Designing a minibinder against a Pseudomonas DUF3077 protein

The target, a DUF3077 domain-containing protein from an unclassified Pseudomonas, or possibly one domain of it: MFCVADDVGTEEALTNASEILSSALQTAYQCAEDPDSRQSPVIMALAQLIENAQALVDSVLERAFPTAG

The starting binder, a minibinder of 94 residues: SMEEMIRALKALLSQIVPFVKSMLKDASGFSAKQLKYIAKMLEEILKLRKLINKEDGGDDDDDDDVVEEIRALVRRVKKLAREQEAKDRASQQN

Folding the sequences together gives this model.
Amino acid sequence: MFCVADDVGTEEALTNASEILSSALQTAYQCAEDPDSRQSPVIMALAQLIENAQALVDSVLERAFPTAG
Amino acid sequence: SMEEMIRALKALLSQIVPFVKSMLKDASGFSAKQLKYIAKMLEEILKLRKLINKEDGGDDDDDDDVVEEIRALVRRVKKLAREQEAKDRASQQN
Repeated sequence: MFCVADDVGTEEALTNASEILSSALQTAYQCAEDPDSRQSPVIMALAQLIENAQALVDSVLERAFPTAG
Repeated sequence: SMEEMIRALKALLSQIVPFVKSMLKDASGFSAKQLKYIAKMLEEILKLRKLINKEDGGDDDDDDDVVEEIRALVRRVKKLAREQEAKDRASQQN
């Protein structure tokens, strides 16, 4: 159930979600930094999934709570 | 719509679980440091999935199952990281 009176709480939750995904993505990049690791391409594929999720969250945040300036 | 986007986000996050499980089929190819980073990534994903379940009202039994599956995966990856680190020490001692 989504309540209009909780718009500030929902914006805060989506902002927190974006920050969590950003942290996860940076961790993935750090994990993939070793160019000699055979696992780096697989780790980068995981990073792509995380990046897709962040794009969704950021899109929702922009559409539902646009910044007027 | 917000509901459609939340559903798509849940679907994307659900893809991460089987992807990591597939990676772990060859866990010996990961260093202890890499396994520790993977565990940290999964902890962030766990936080996010719990946040999304809260915002969506938590009306699906499968939501709780996914959270527990991610939590179990975090514990498994942490165990693998400790095992890999112990193997390195054992090799150094002859």

The site is a largely helical, nonpolar face of the target. The binder's first helix lies along the target's stretch from Val42 to Val60, and its second follows the stretch from Ala13 to Cys31. The loop between them sits beside the target's Gln39 and Ile43.

All structures and outcomes here come from computer prediction rather than measurement, and real binding may differ. Every swap is made in the binder and judged against the working design, the best one so far, which at first is the starting sequence.

1. Do F30L and Y37A together weaken or strengthen the association with the target? They are predicted to weaken it. In the binder's loop, Leu30 keeps the target's Gln39 but loses Ile43, which Phe30 reaches. On the second helix, Tyr37 covers the target's Thr27, Gln30 and Cys31, whereas Ala37 meets only Cys31. Both smaller side chains probably bury less surface, though their shares of the loss cannot be separated. Neither swap is kept.

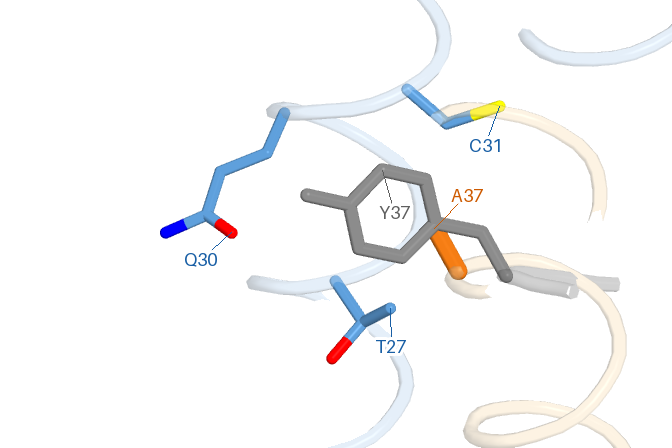
Y37A beside the target's Thr27, Gln30 and Cys31, with the old side chain in gray, the new one in orange and target residues in blue. Only one of the repeated predictions is pictured each time, with dashes for its possible hydrogen bonds; the discussion ignores those that don't recur across predictions.

2. What is the verdict on E55N: tighter, looser or the same binding? About the same, by prediction. Glu55, at the end of the binder's second helix, rests against the target's Ala13, and the shorter, neutral Asn55 only grazes it. That contact and the negative charge seem to matter little, and Glu55 stays.

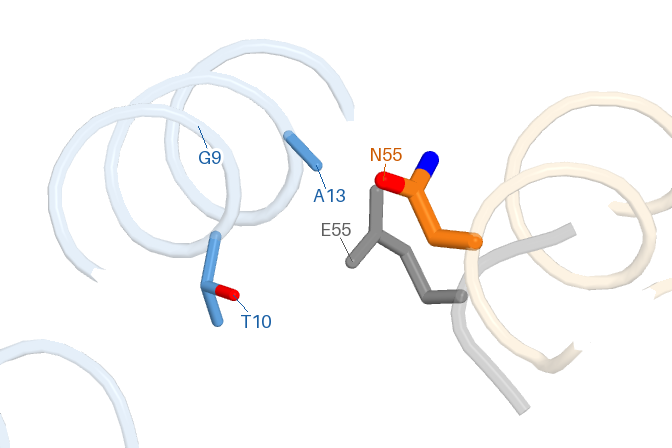
E55N with the target's Gly9, Thr10 and Ala13.

3. Is E55R worth pursuing for binding? Not for binding, which is predicted to be essentially unchanged. Arg55 trades the contact with the target's Ala13 for a hydrogen bond to its Thr10. At the rim of an interface, such a bond may do little more than replace one to water. The swap is set aside.

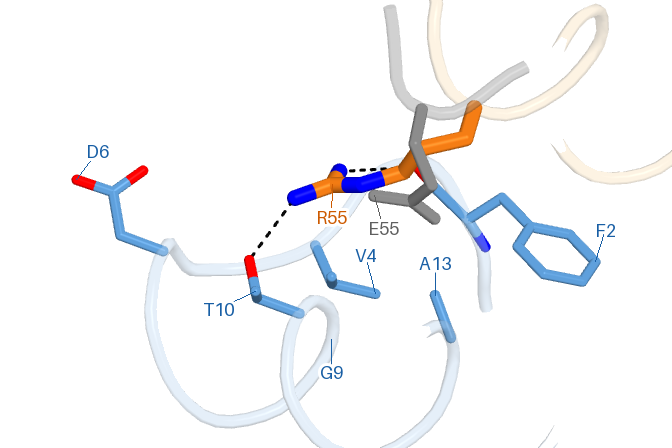
E55R near the target's Phe2, Gly9, Thr10 and Ala13.

4. What effect do Y37W and E55K have on affinity? Predicted affinity decreases. Trp37 keeps the target's Thr27 and Cys31 but loses Gln30, and the binder's Lys40 and Met41 both come away from Thr27. Lys55 touches the target's Gly9 as well as Ala13. Since position 55 tolerates asparagine and arginine, the bulky tryptophan is the likelier cause, although it is not tested alone. Both swaps are dropped.

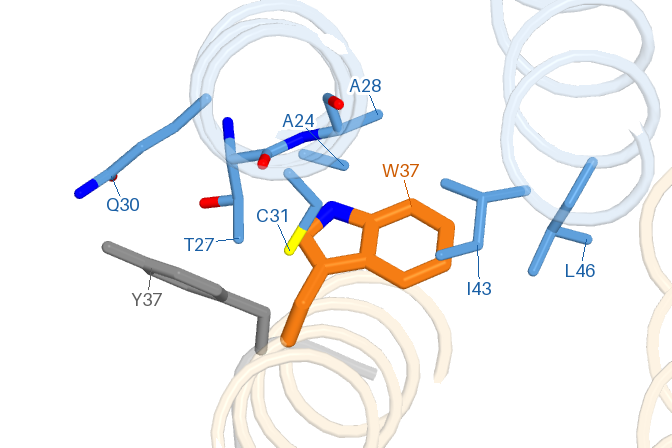
Y37W among the target's Thr27, Ala28, Gln30 and Cys31.

5. Which direction does affinity move with L9E? In the model it stays roughly put. Leu9, on the binder's first helix, sits against the target's Ala53 and Val57, while Glu9 makes no lasting contact. Losing a nonpolar contact would normally cost something, but the binder's Met5 now reaches the target's Leu14 and its Ala8 reaches Leu56, which may compensate. The working design retains Leu9.

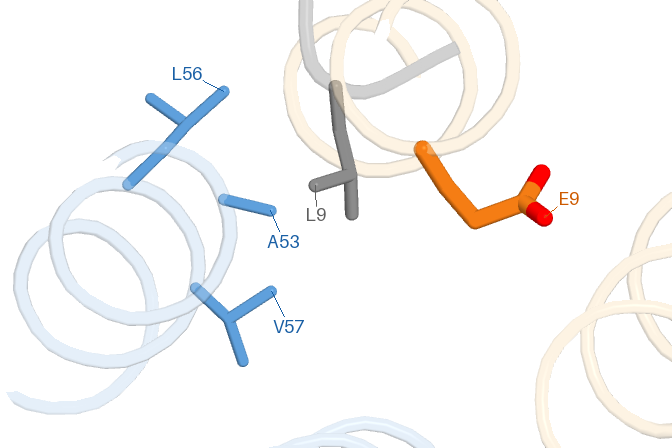
L9E with the target's Ala53, Leu56 and Val57.

6. Do G29Y and Q34R weaken or strengthen the association? They weaken it greatly in the prediction. Gln34, early in the binder's second helix, touches the target's Cys31 and Ile43 and hydrogen-bonds to Ser37. Arg34 gives up Ile43 and Ser37 for a hydrogen bond to the Cys31 backbone and a salt bridge with the target's Asp34. In the binder's loop, Tyr29 only brushes the target, and neighboring Phe30 loses Ile43. Uncovering Ile43 may be costly, as may replacing a flexible loop glycine, and the new salt bridge does not rescue the pair. Both are discarded.

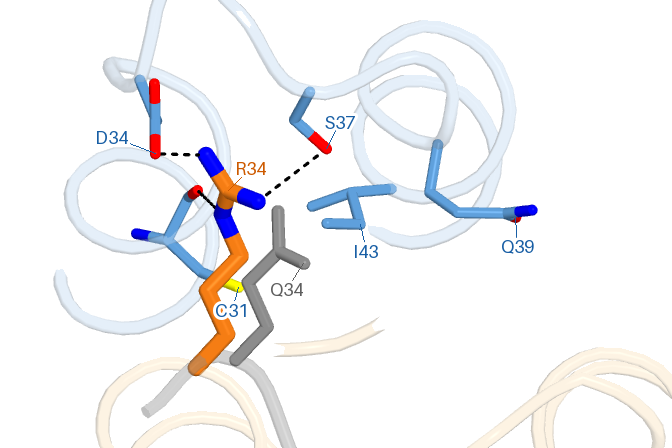
Q34R with the target's Cys31, Asp34, Ser37 and Ile43.

7. With A8Q and F19H, is binding tighter, looser or the same? It is expected to be much the same. On the binder's first helix, Gln8 settles against the target's Leu56, which Ala8 hardly reaches. Phe19 lies over the target's Val42, Ala45, Leu46 and Leu49; His19 hydrogen-bonds to the Val42 backbone and keeps the other contacts. A flat, more polar ring seems able to fill this spot, though a gain from one swap could mask a loss from the other. Neither is adopted.

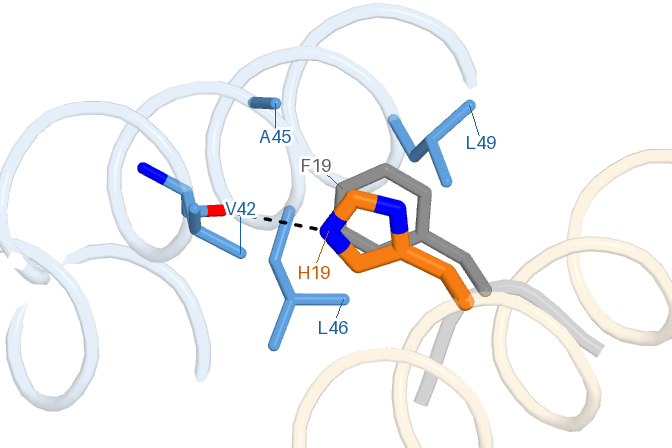
F19H over the target's Val42, Ala45, Leu46 and Leu49.

8. Is F30S worth pursuing for binding? No, it is predicted to bind worse. The binder's Phe30 covers the target's Gln39 and Ile43, whereas small, polar Ser30 only skims Asp36 and Gln39. Contacts along the first helix also shift, with the binder's Val20 leaving the target's Leu46. This lone swap suggests that the loop needs a large nonpolar side chain to reach Ile43, consistent with the earlier design containing Leu30. Phe30 stays.

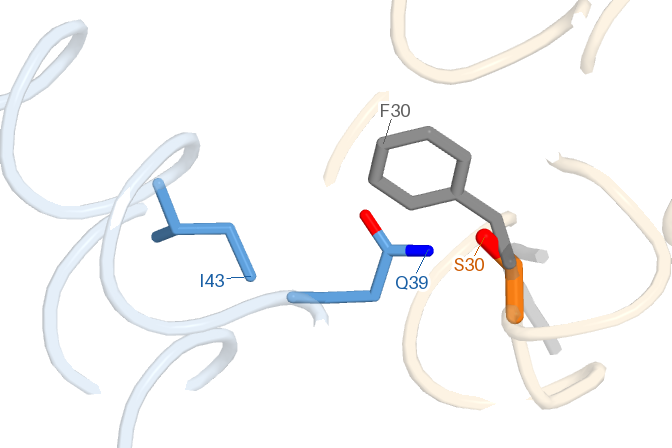
F30S beside the target's Gln39 and Ile43.

9. How do M23L and E55D affect affinity? The computed affinity decreases. Leu23, on the binder's first helix, touches the target's Val42 just as Met23 does. Asp55 leaves the target's Ala13 and hydrogen-bonds to the backbone of its Met1, Phe2 and Cys3, while the binder's Leu51 turns from Ala13 and Asn16 to Phe2. Trading helix contacts for a possibly mobile chain end may be a poor exchange, but neither swap is isolated. The pair is not carried forward.

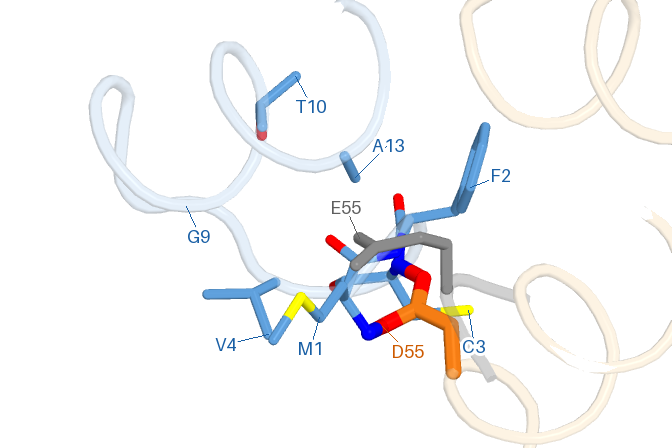
E55D with the target's Met1, Phe2, Cys3 and Ala13.

10. Which way does affinity move with Q15E? Nowhere much, according to the model. Gln15 and Glu15, on the binder's first helix, both sit just at the edge of the target's Leu49. The added charge probably remains in water, where it has little effect. Gln15 remains.

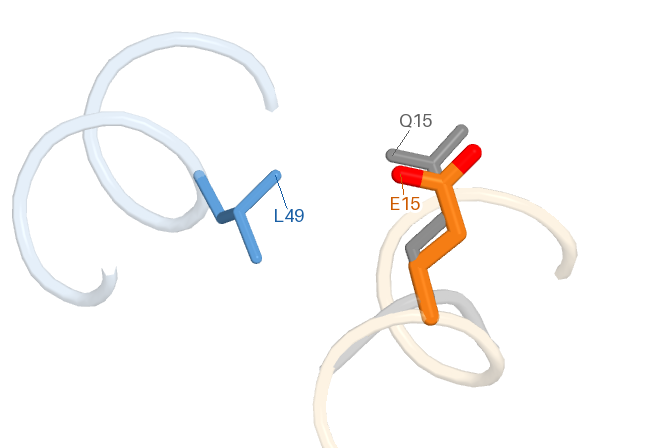
Q15E near the target's Leu49.

11. Do L12I and E44Y weaken or strengthen the association? They strengthen it in the prediction. On the binder's first helix, Ile12 keeps the target's Asn52 and Ala53 but loses Leu56. On the second, Glu44 meets only the target's Ala24, while Tyr44 spreads across Ile20, Ser23 and Ala24, and the binder's Lys47 also reaches Ile20. An aromatic ring plausibly suits this mostly nonpolar patch better than a carboxylate, though the credit belongs to the pair. Both swaps enter the working design.

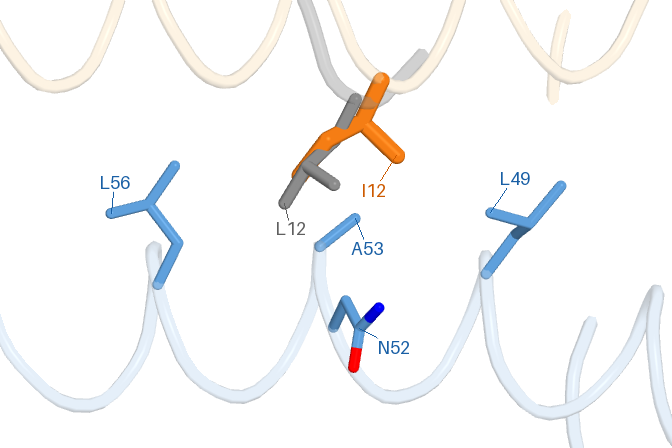
L12I with the target's Leu49, Asn52, Ala53 and Leu56.

12. What is the verdict on M41I: tighter, looser or the same? Tighter, as modelled. Ile41, in the middle of the binder's second helix, keeps methionine's contacts with the target's Thr27, Ala28 and Leu46 and gives up Cys31. Elsewhere, the binder's Ala8 gains the target's Leu56. These changes do not clearly explain the improvement; perhaps the stiffer, branched side chain fits snugly and loses less freedom on binding. Ile41 joins the working design.

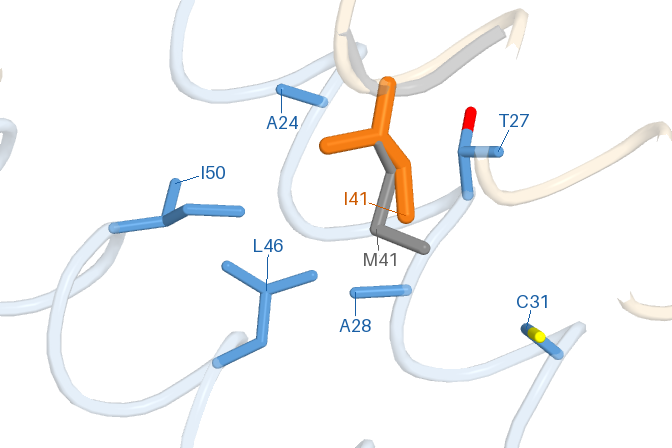
M41I among the target's Thr27, Ala28, Cys31 and Leu46.

13. Is K33R worth pursuing for binding? Not on this prediction, which is about unchanged. Near the start of the binder's second helix, neither Lys33 nor Arg33 holds a steady contact with the target, and the swap preserves the charge. The binder's distant Ala8 slips off the target's Leu56 with no evident cost. Lys33 stays.

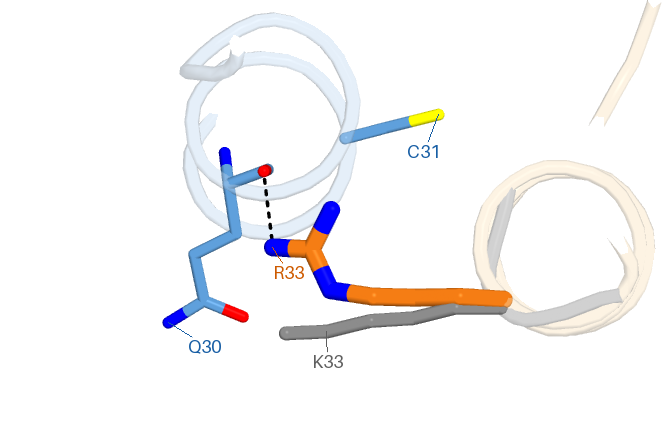
K33R near the target's Gln30 and Cys31.

14. What do Y37L and R71E do to affinity? They have no discernible effect on the predicted value. The binder's Leu37 covers the target's Thr27, Gln30 and Cys31, as Tyr37 does, and position 71, on the third helix, stays clear of the target. Both alanine and tryptophan at position 37 lose part of this patch, so covering it may matter more than having a ring. The working design is unchanged.

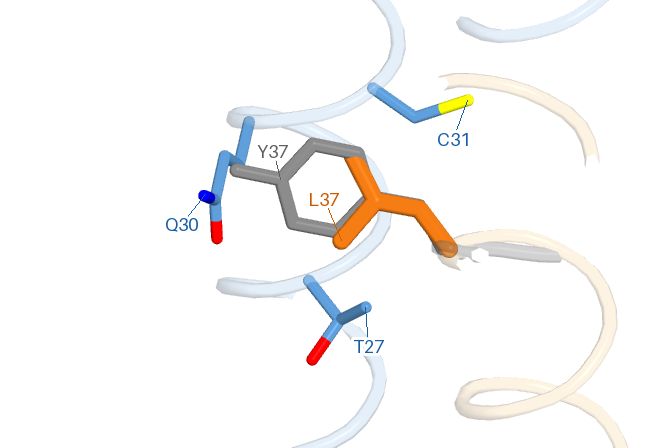
Y37L against the target's Thr27, Gln30 and Cys31.

15. Which direction does affinity move with M5D and D56F? Upward, by prediction. Early in the binder's first helix, Asp5 keeps methionine's contacts with the target's Leu56 and Val60 and adds a salt bridge to Arg63. In the loop after the second helix, the binder's Asp56 has no stable contact, whereas Phe56 lies against the target's Thr10 and Leu14. A matched charge and newly buried nonpolar surface could each help, and this design cannot separate them. Both are carried forward.

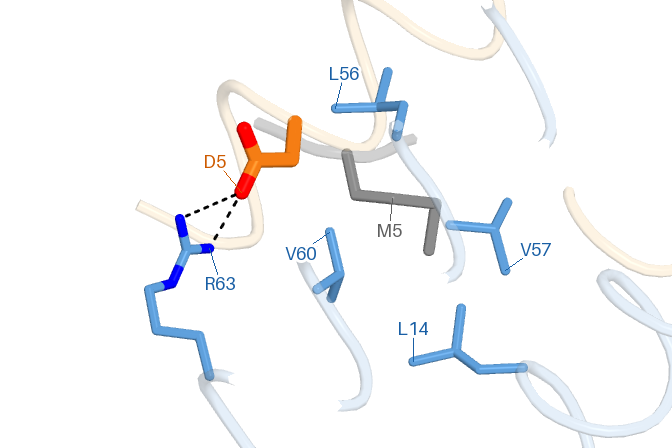
M5D with the target's Leu56, Val60 and Arg63.

16. On this working design, does K33R weaken or strengthen the association? It does neither appreciably in the model. This time the binder's Arg33 forms a salt bridge with the target's Asp34, where Lys33 has no steady partner. An exposed charge pair may gain about as much as it pays in lost hydration and mobility. The swap is not kept.

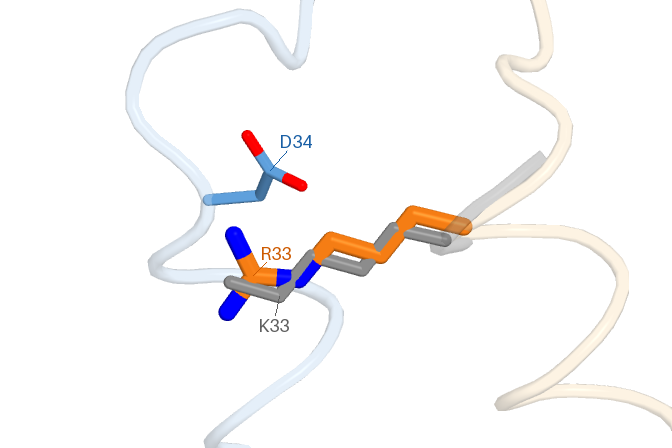
K33R with the target's Asp34.

17. Is binding tighter, looser or the same with S22N? The predicted binding is about the same. Neither serine nor asparagine at this position on the binder's first helix stays in touch with the target, so exchanging these small polar residues probably leaves the interface alone. Ser22 remains.

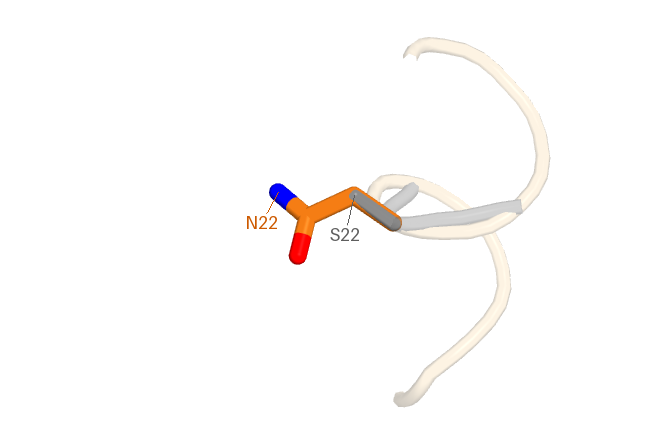
S22N, with no target residue close enough to be drawn.

18. Are A32L and K33R worth pursuing together? Not for binding, which is expected to stay about level. These positions on the binder's second helix make no lasting target contact before or after, so the salt bridge from Arg33 does not recur. The binder's Gln34 regains the target's Ile43 without a clear benefit. Neither swap is taken up.

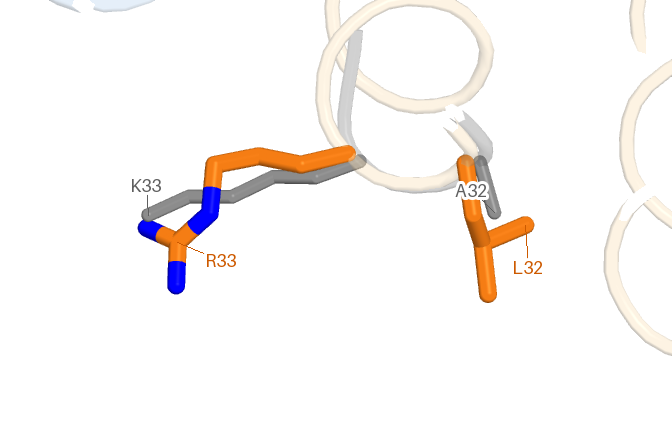
A32L and K33R, with no target residue close enough to be drawn.

The best design overall comes from design 15 and carries M5D, L12I, M41I, E44Y and D56F. It is predicted to bind far better than the start, and its interface is modelled with confidence.

Its sequence: SMEEDIRALKAILSQIVPFVKSMLKDASGFSAKQLKYIAKILEYILKLRKLINKEFGGDDDDDDDVVEEIRALVRRVKKLAREQEAKDRASQQN

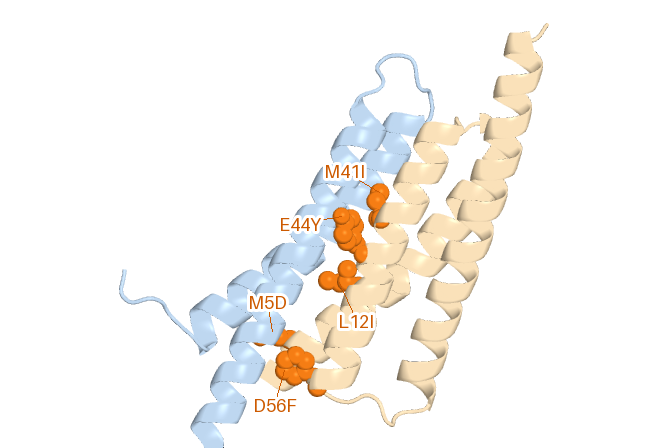
The whole final complex, with the target in pale blue, the binder in pale orange and the side chains that differ from the start as orange spheres.

The predictions favor a binder that covers this target's nonpolar face with well-fitted side chains. The binder's first helix supplies Ile12, Ile16, Phe19, Val20 and Met23 along the target's stretch from Val42 to Ala53. Its second places Leu48 and Leu51 over the region from Ala13 to Leu21. Most of these go untested, so their role is inferred from contacts.

The clearest single-swap preferences in the binder are phenylalanine over serine at position 30, by the target's Ile43, and isoleucine over methionine at 41, by its Thr27, Ala28 and Leu46. Binder position 37 appears to accept tyrosine or leucine spanning the target's Thr27, Gln30 and Cys31. With support only from paired swaps, the predictions also favor aromatic rings at binder positions 44 and 56, over the target's Ile20 and Leu14 respectively, and an acid at 5 facing its Arg63.

The predictions argue against shrinking the binder's Phe30 and, less directly, against alanine or tryptophan at 37, M23L with E55D, and especially G29Y with Q34R. New polar bonds at the rim, such as those from the binder's Arg33 or Arg55, bring no predicted gain by themselves.